# Nanobody variants against teleost interleukin-8

Target, interleukin-8 from Teleostei: MCLKLESRVIPQNSLRSVEIFPKGSHCKNTEVIAGLVSGEKICLNPQTMWVKKLIRFIEKKEKMIRKA

Starting nanobody, numbered sequentially along the chain: QVQLVESGGGSVQAGGSLRLSCAASGNTFSIFNVGWFRQAPGKEREGVAALAEFDGTTYYADSVKGRFTVSLDNAKNTVYLQMNSLKPEDTALYYCAARVIRFQGRRVLLSNYDYWGQGTQVTVSA

The two are predicted to dock like this:
Amino acid sequence: MCLKLESRVIPQNSLRSVEIFPKGSHCKNTEVIAGLVSGEKICLNPQTMWVKKLIRFIEKKEKMIRKA
Amino acid sequence: QVQLVESGGGSVQAGGSLRLSCAASGNTFSIFNVGWFRQAPGKEREGVAALAEFDGTTYYADSVKGRFTVSLDNAKNTVYLQMNSLKPEDTALYYCAARVIRFQGRRVLLSNYDYWGQGTQVTVSA
């Protein structure tokens, strides 16, 4: 459950995990939670272009891995 | 299991150029990004350049900005480091390294730089 969104671009070297909770019966809006190298977890703003690109890239990779 | 092989190293006079290649094989679908690193004798390994494939963002160490360019080959699975205006202080063993992506349900894990090539020597003489 995200209370505040981070809209700034996170340096990619700081990212260690991403959890994507799609819009659905559980959540009204898509939530994207990033885990940082520090151990901190933050909610990314899914409306920012860099987050959209990240999500699209992850989804593309998932599809390619499943086909392989 | 990702394998990385560097090539393109060699000896060159100051002011010269070299292009390094990092060819990836194995589970290349899993690659999140590739970075270039270097290590001179008696010094710690340092990051030189990196490319984030998802948005095209590049990073360069201050010592190489404007002289080095990292790029991804459209043909696939090869990252290049174009090195121009080389200086003797650029002499080092150059490595490429990869971070990979793993899926655990909705959780996506991005590794540290866990996959490394053997390195390619670059020697720049005065």

All structures and effects on binding were computed by a predictive model, and none was measured.

## Asn33Tyr + Arg99Tyr + Phe103Tyr

In the starting nanobody, the initial reference, Asn33 rested against target Gln12, Arg99 hydrogen-bonded to the target backbone at Gln12 and Leu15, and Phe103 lay on target Ile58, Lys61, Glu62 and Ile65. Replacing all three with tyrosine was predicted to weaken binding greatly. The variant could not be placed reliably on the target, so no individual edit could be blamed.

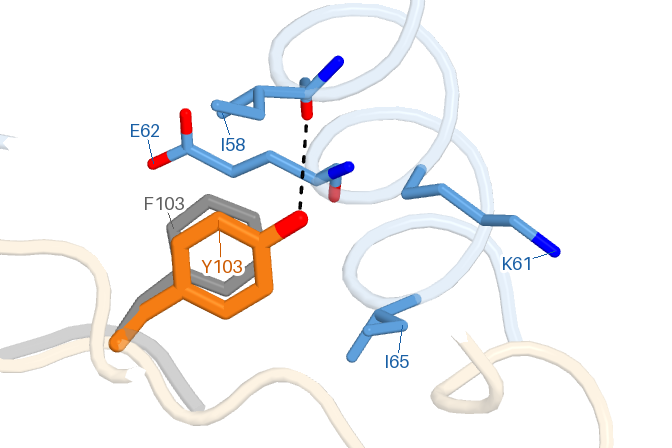
Phe103Tyr is shown with the old side chain in gray, the new one in orange, and target Ile58, Lys61, Glu62 and Ile65 in blue. Here and below, any dashes link polar atoms that lie close in one sampled model; only those that persist from model to model count as bonds in the text.

## Ile31Asp

The backbone of Ile31, in CDR1, formed a hydrogen bond with target Lys61. With aspartate here, predicted affinity was far lower, and no dependable pose emerged. The contacts did not explain this, since aspartate has the same backbone groups.

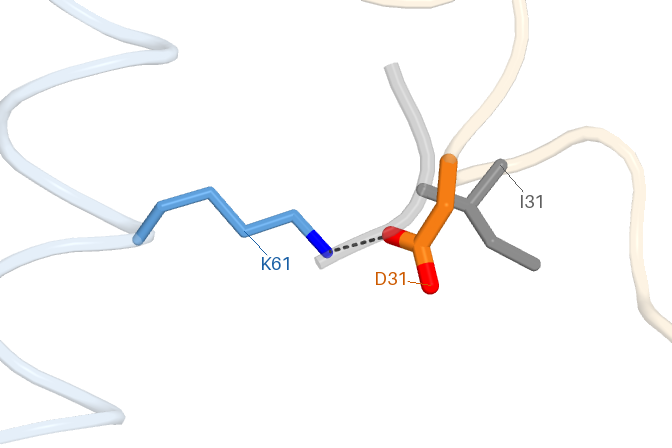
Ile31Asp is shown with target Lys61.

## Ile101Met

Ile101, in CDR3, only grazed target Ile58. The methionine variant was superior by the score and became the reference. Met101 packed against target Phe57 and Lys61, suggesting that a longer, flexible nonpolar chain reached helix surface that branched isoleucine could not. The gain came despite the loss of the CDR1 backbone hydrogen bonds to Lys61.

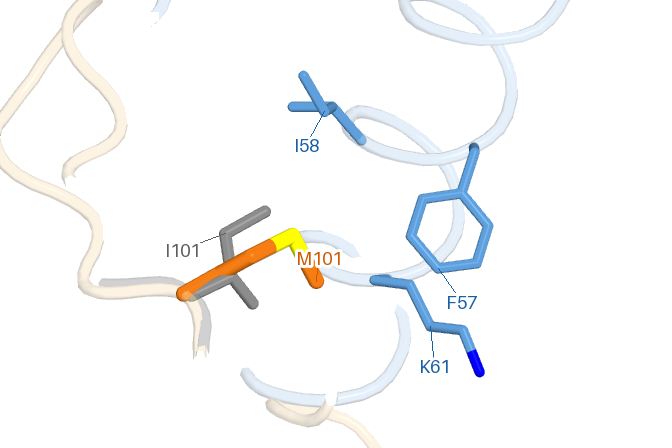
Ile101Met is shown with target Phe57, Ile58 and Lys61.

## Ala50Thr + Phe103Thr + Arg107Tyr

Ala50 had marginal contact with target Gln12, Phe103 covered target Ile58, Glu62 and Ile65, and Arg107 lay against target Glu19, near the like charge of Lys41. The combination was predicted to be severely damaging. Thr50 remained peripheral and Tyr107 met target Ser17 and Glu19, but Thr103 kept only Glu62. Uncovering the hydrophobic isoleucines was a plausible cause, as was removing a positive charge beside Glu19.

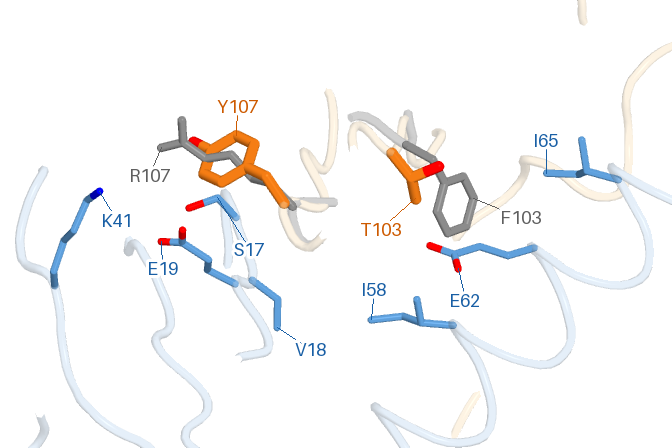
Arg107Tyr + Phe103Thr is shown with target Ser17, Glu19, Lys41, Ile58, Glu62 and Ile65.

## Phe54Ile + Leu110Tyr + Asn112Val

Phe54, in CDR2, sat against target Trp50, Lys53, Leu54 and Phe57. Leu110, in CDR3, packed on target Leu15 and Arg16 and paired with the Arg16 backbone, while Asn112 scarcely reached Arg16. This variant was inferior by the score. Ile54 lost Trp50, Tyr110 exchanged Leu15 for Val18, and Val112 stayed marginal. Binder Arg99 also lost its hydrogen bonds to the target backbone, which may have contributed.

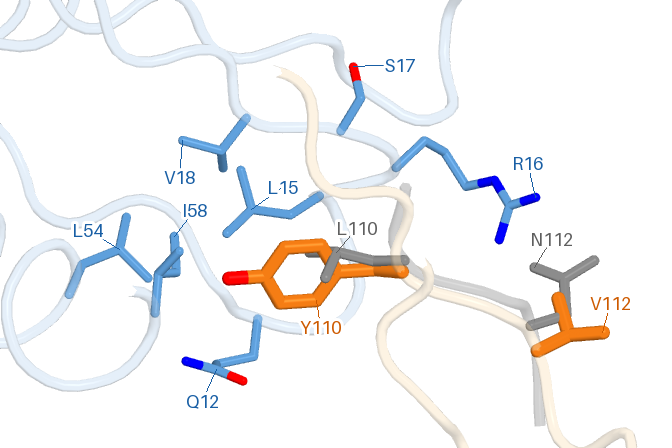
Leu110Tyr + Asn112Val is shown with target Leu15, Arg16, Ser17, Val18 and nearby residues.

## Glu53Leu + Leu109Asn + Leu110Phe

Glu53 touched target Phe57 and formed a salt bridge with Lys61. Leu109 brushed target Arg16 and Ser17, and Leu110 lay on Leu15 and Arg16. Together the edits were predicted to strengthen binding, and all were carried into the new reference.

Phe110 kept the backbone pairing and extended the packing to target Ser17 and Val18. Leu53 retained Phe57 without the salt bridge, Asn109 remained peripheral, and binder Phe54 lost target Trp50. Fuller nonpolar coverage of the target strand was a likely benefit, although no edit was isolated.

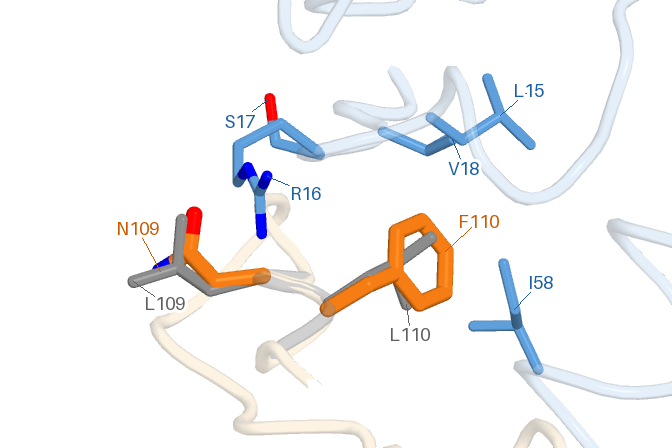
Leu110Phe + Leu109Asn is shown with target Leu15, Arg16, Ser17, Val18 and Ile58.

## Asn33Gly + Ala50Asn + Gln104Leu

Asn33 by now made only slight contact with target Gln12, and neither Ala50 nor Gln104 touched the target consistently. Predicted affinity was higher with these edits, and the variant became the reference.

Asn50 hydrogen-bonded to target Gln12, whereas Gly33 stayed marginal and Leu104 made no stable contact. Binder Phe32 gained target Leu15, Tyr59 gained Pro11, and Phe54 recovered Trp50. An amide partner for Gln12, with more room at position 33, may have let this part of the target settle against the nanobody.

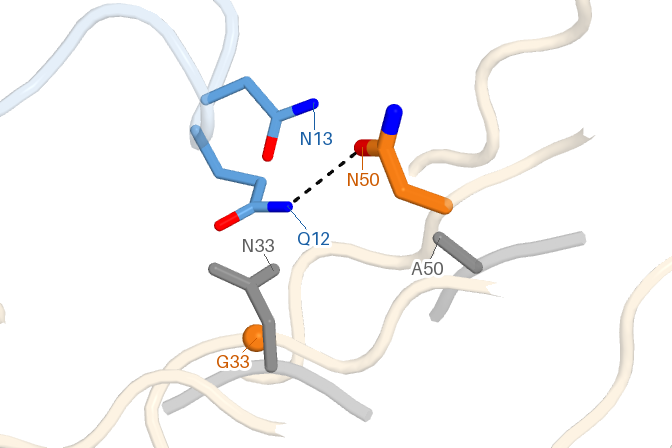
Ala50Asn + Asn33Gly is shown with target Gln12 and Asn13.

## Leu51Pro + Arg106Pro + Arg107Val

Leu51 lay at the fringe of target Gln12. Arg106 packed on target Glu19 and Phe21 and paired with the Ile20 backbone, and Arg107 contacted Ser17 and Glu19. The variant was markedly inferior by the score. Pro51 stayed marginal, while Pro106 and Val107 each kept only Glu19. Proline cannot donate a backbone hydrogen bond, which probably disrupted the strand pairing. Binder Asn50 also lost its bond to Gln12.

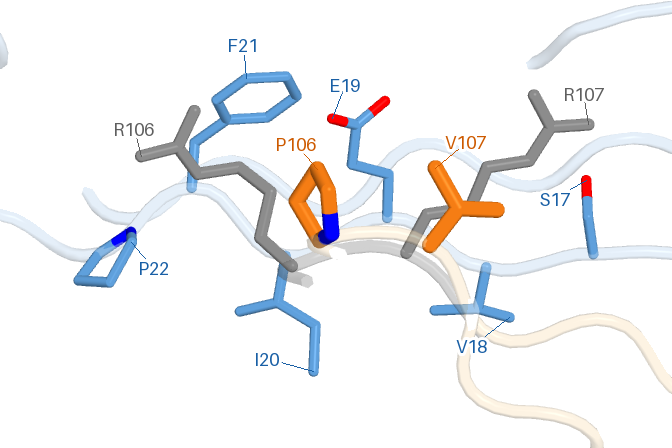
Arg106Pro + Arg107Val is shown with target Ser17, Glu19, Ile20, Phe21 and adjacent residues.

## Leu51His

Leu51, in CDR2, hardly contacted target Gln12. Histidine was predicted to be tolerated, with essentially no change, and the reference was retained. His51 was equally peripheral, and binder Asn50 added contact with target Asn13. This side chain apparently contributed little directly to the interface.

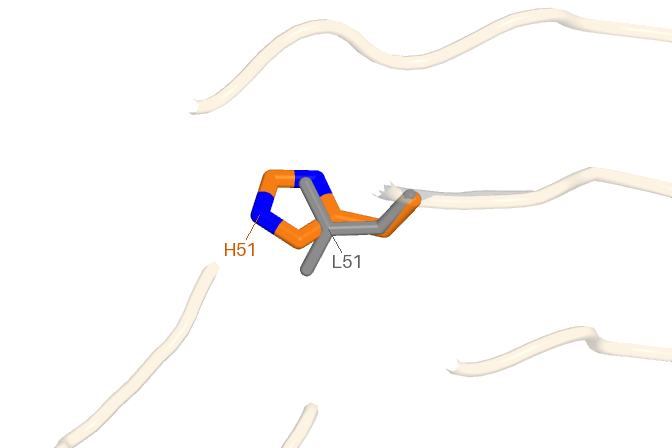
Leu51His is shown with no target residue near enough to be drawn.

## Gly33His + Leu53Gln + Arg99Tyr

Gly33 skimmed target Gln12, Leu53 rested on target Phe57, and Arg99 hydrogen-bonded to Gln12 and to the backbone at Gln12 and Leu15. A large loss of affinity was predicted. His33 packed on Gln12 and bonded to target Asn13, and Gln53 kept Phe57, but Tyr99 retained only the bond to Leu15. A lone hydroxyl probably could not replace arginine's several hydrogen-bond donors, and the added bulk at position 33 may have crowded the site.

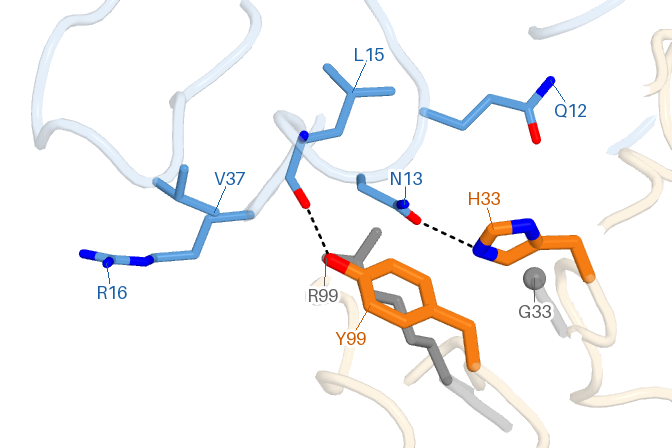
Arg99Tyr + Gly33His is shown with target Gln12, Asn13, Leu15, Arg16 and Val37.

## Phe110Trp

Phe110 covered target Leu15 through Val18 and paired with the Arg16 backbone. Tryptophan alone was predicted to weaken binding sharply. Trp110 preserved these contacts and even added a hydrogen bond to the Leu15 backbone, but binder Phe32 lost target Gln12 and Leu15, and Tyr59 lost Pro11. The larger ring probably displaced that target segment from the rest of the nanobody.

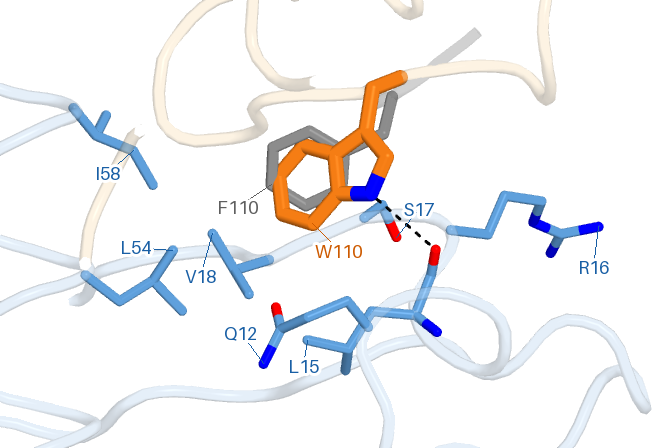
Phe110Trp is shown with target Gln12, Leu15, Arg16, Ser17, Val18, Leu54 and Ile58.

## Ala52Pro + Asn109Leu + Ser111Asn

Ala52 packed against target Gln12, Asn109 lightly touched target Arg16 and Ser17, and Ser111 had no consistent contact. By the score, this variant was far inferior. The edited positions kept the same contacts, so these offered no explanation. Elsewhere, binder Phe32, Tyr59 and Val108 lost target Leu15, Pro11 and Val18, respectively, perhaps through altered loop conformations.

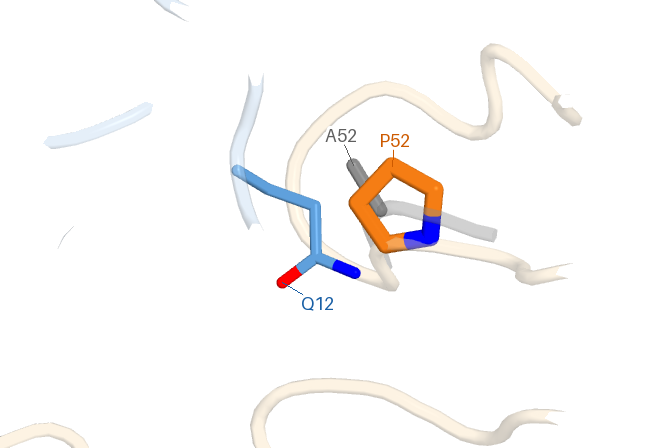
Ala52Pro is shown with target Gln12.

## Phe29Gly + Phe54Asp + Phe103Tyr

All three phenylalanines lay on the target's C-terminal helix: Phe29 on Met64 and Ile65, Phe54 on Trp50, Lys53, Leu54 and Phe57, and Phe103 on Ile58, Glu62 and Ile65. The edits were predicted to be damaging. Gly29 gave up its packing, and Asp54 lost Trp50 and Lys53 while bonding to target Gln12. Tyr103 kept its packing and added hydrogen bonds to the helix backbone. The new polar contacts apparently did not offset the lost hydrophobic coverage.

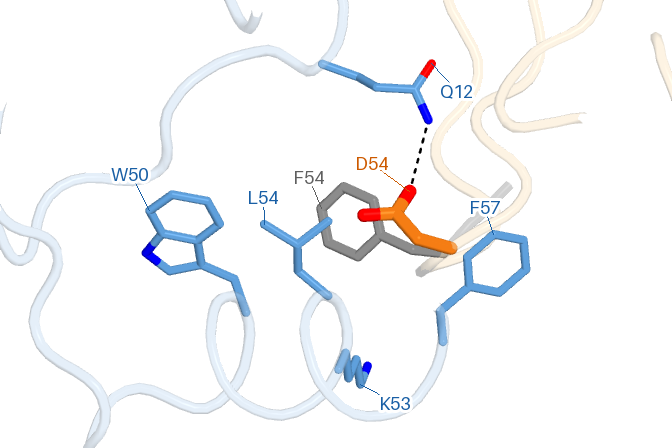
Phe54Asp is shown with target Gln12, Trp50, Lys53, Leu54 and Phe57.

## Leu51His + Phe54Met + Gly105Asn

Leu51 and Gly105 only bordered target Gln12 and Glu62, respectively, whereas Phe54 occupied the patch around target Trp50 and Phe57. Predicted affinity fell steeply. His51 had no stable contact, Asn105 stayed marginal, and Met54 lost target Trp50 and Lys53. Binder Phe32 also lost target Leu15 and Leu54. Because Leu51His alone had been neutral, the likelier causes were the missing ring at position 54 or the loss of glycine's flexibility in CDR3.

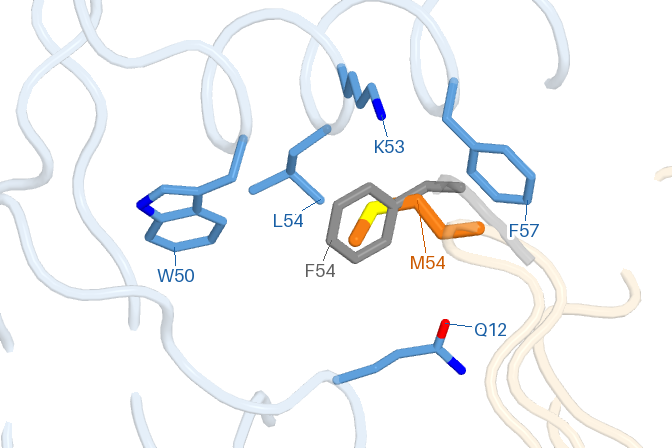
Phe54Met is shown with target Gln12, Trp50, Lys53, Leu54 and Phe57.

## Asn50Ala + Phe110Ile + Asp114Asn

Asn50 hydrogen-bonded to target Gln12, Phe110 spanned target Leu15 to Val18, and Asp114 made no lasting contact. The variant had lower predicted affinity than the reference. Ala50 could not form the bond, Ile110 kept the backbone pairing but packed only on Arg16, and Asn114 stayed off the target. Either the missing bond or underfilling at position 110 could have accounted for the decline.

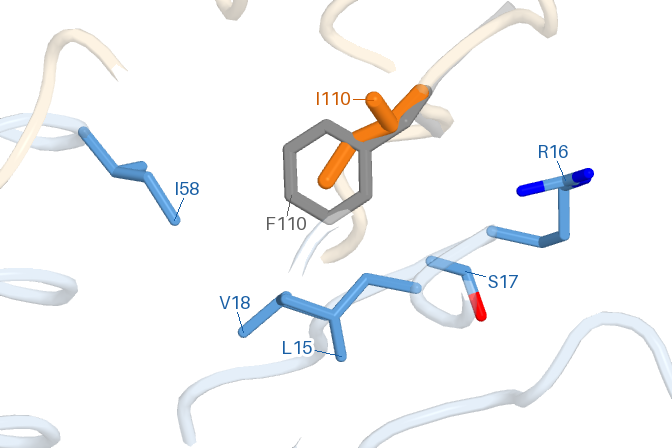
Phe110Ile is shown with target Leu15, Arg16, Ser17, Val18 and Ile58.

## Phe29Tyr

Phe29, in CDR1, rested on target Met64 and Ile65. Tyrosine left predicted binding about the same, and the reference stood. Tyr29 packed on the same residues, suggesting that the ring supplied the contact and the hydroxyl mattered little.

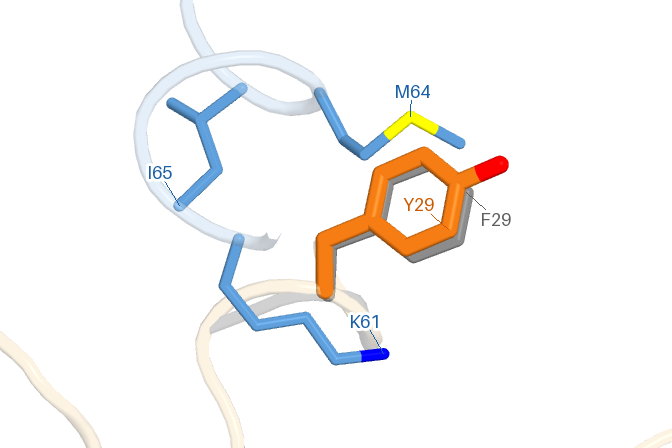
Phe29Tyr is shown with target Lys61, Met64 and Ile65.

## Best design and what the predictions favored

The best design carried Ile101Met, Glu53Leu + Leu109Asn + Leu110Phe, and Asn33Gly + Ala50Asn + Gln104Leu. It was far superior to the start by the score, and its interface was modelled with confidence.

Final sequence: QVQLVESGGGSVQAGGSLRLSCAASGNTFSIFGVGWFRQAPGKEREGVANLALFDGTTYYADSVKGRFTVSLDNAKNTVYLQMNSLKPEDTALYYCAARVMRFLGRRVNFSNYDYWGQGTQVTVSA

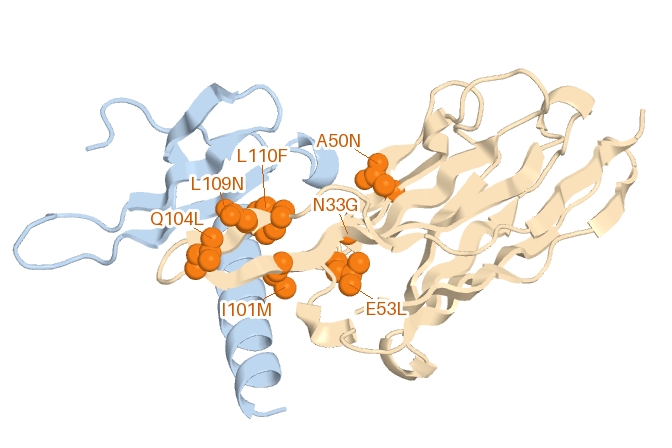
The final complex is shown with the target in pale blue, the nanobody in pale orange, and side chains that differ from the start as orange spheres.

On the target helix from Trp50 to Ile65, the predictions favored nonpolar coverage: aromatic rings at binder positions 29, 32, 54 and 103, with leucine at 53 and methionine at 101 against target Phe57. Among the improving edits, only Ile101Met was tested alone.

Along the target strand, they favored backbone pairing from binder Arg106, Val108 and Phe110 to target Ile20, Val18 and Arg16, with Arg107 beside Glu19. Phenylalanine fitted best at position 110, where tryptophan appeared too large and the aliphatic residues covered less. Around target Gln12 and Asn13, they favored hydrogen bonding from binder Asn50, Arg99 and Tyr113, with glycine at 33.

Predicted liabilities were Ile31Asp and Phe110Trp individually and, in combination with other edits, prolines in CDR2 or the pairing stretch of CDR3, tyrosine at 99, and replacement of Phe54 or Phe103. Added hydrogen bonds did not improve predicted binding when packing was lost elsewhere.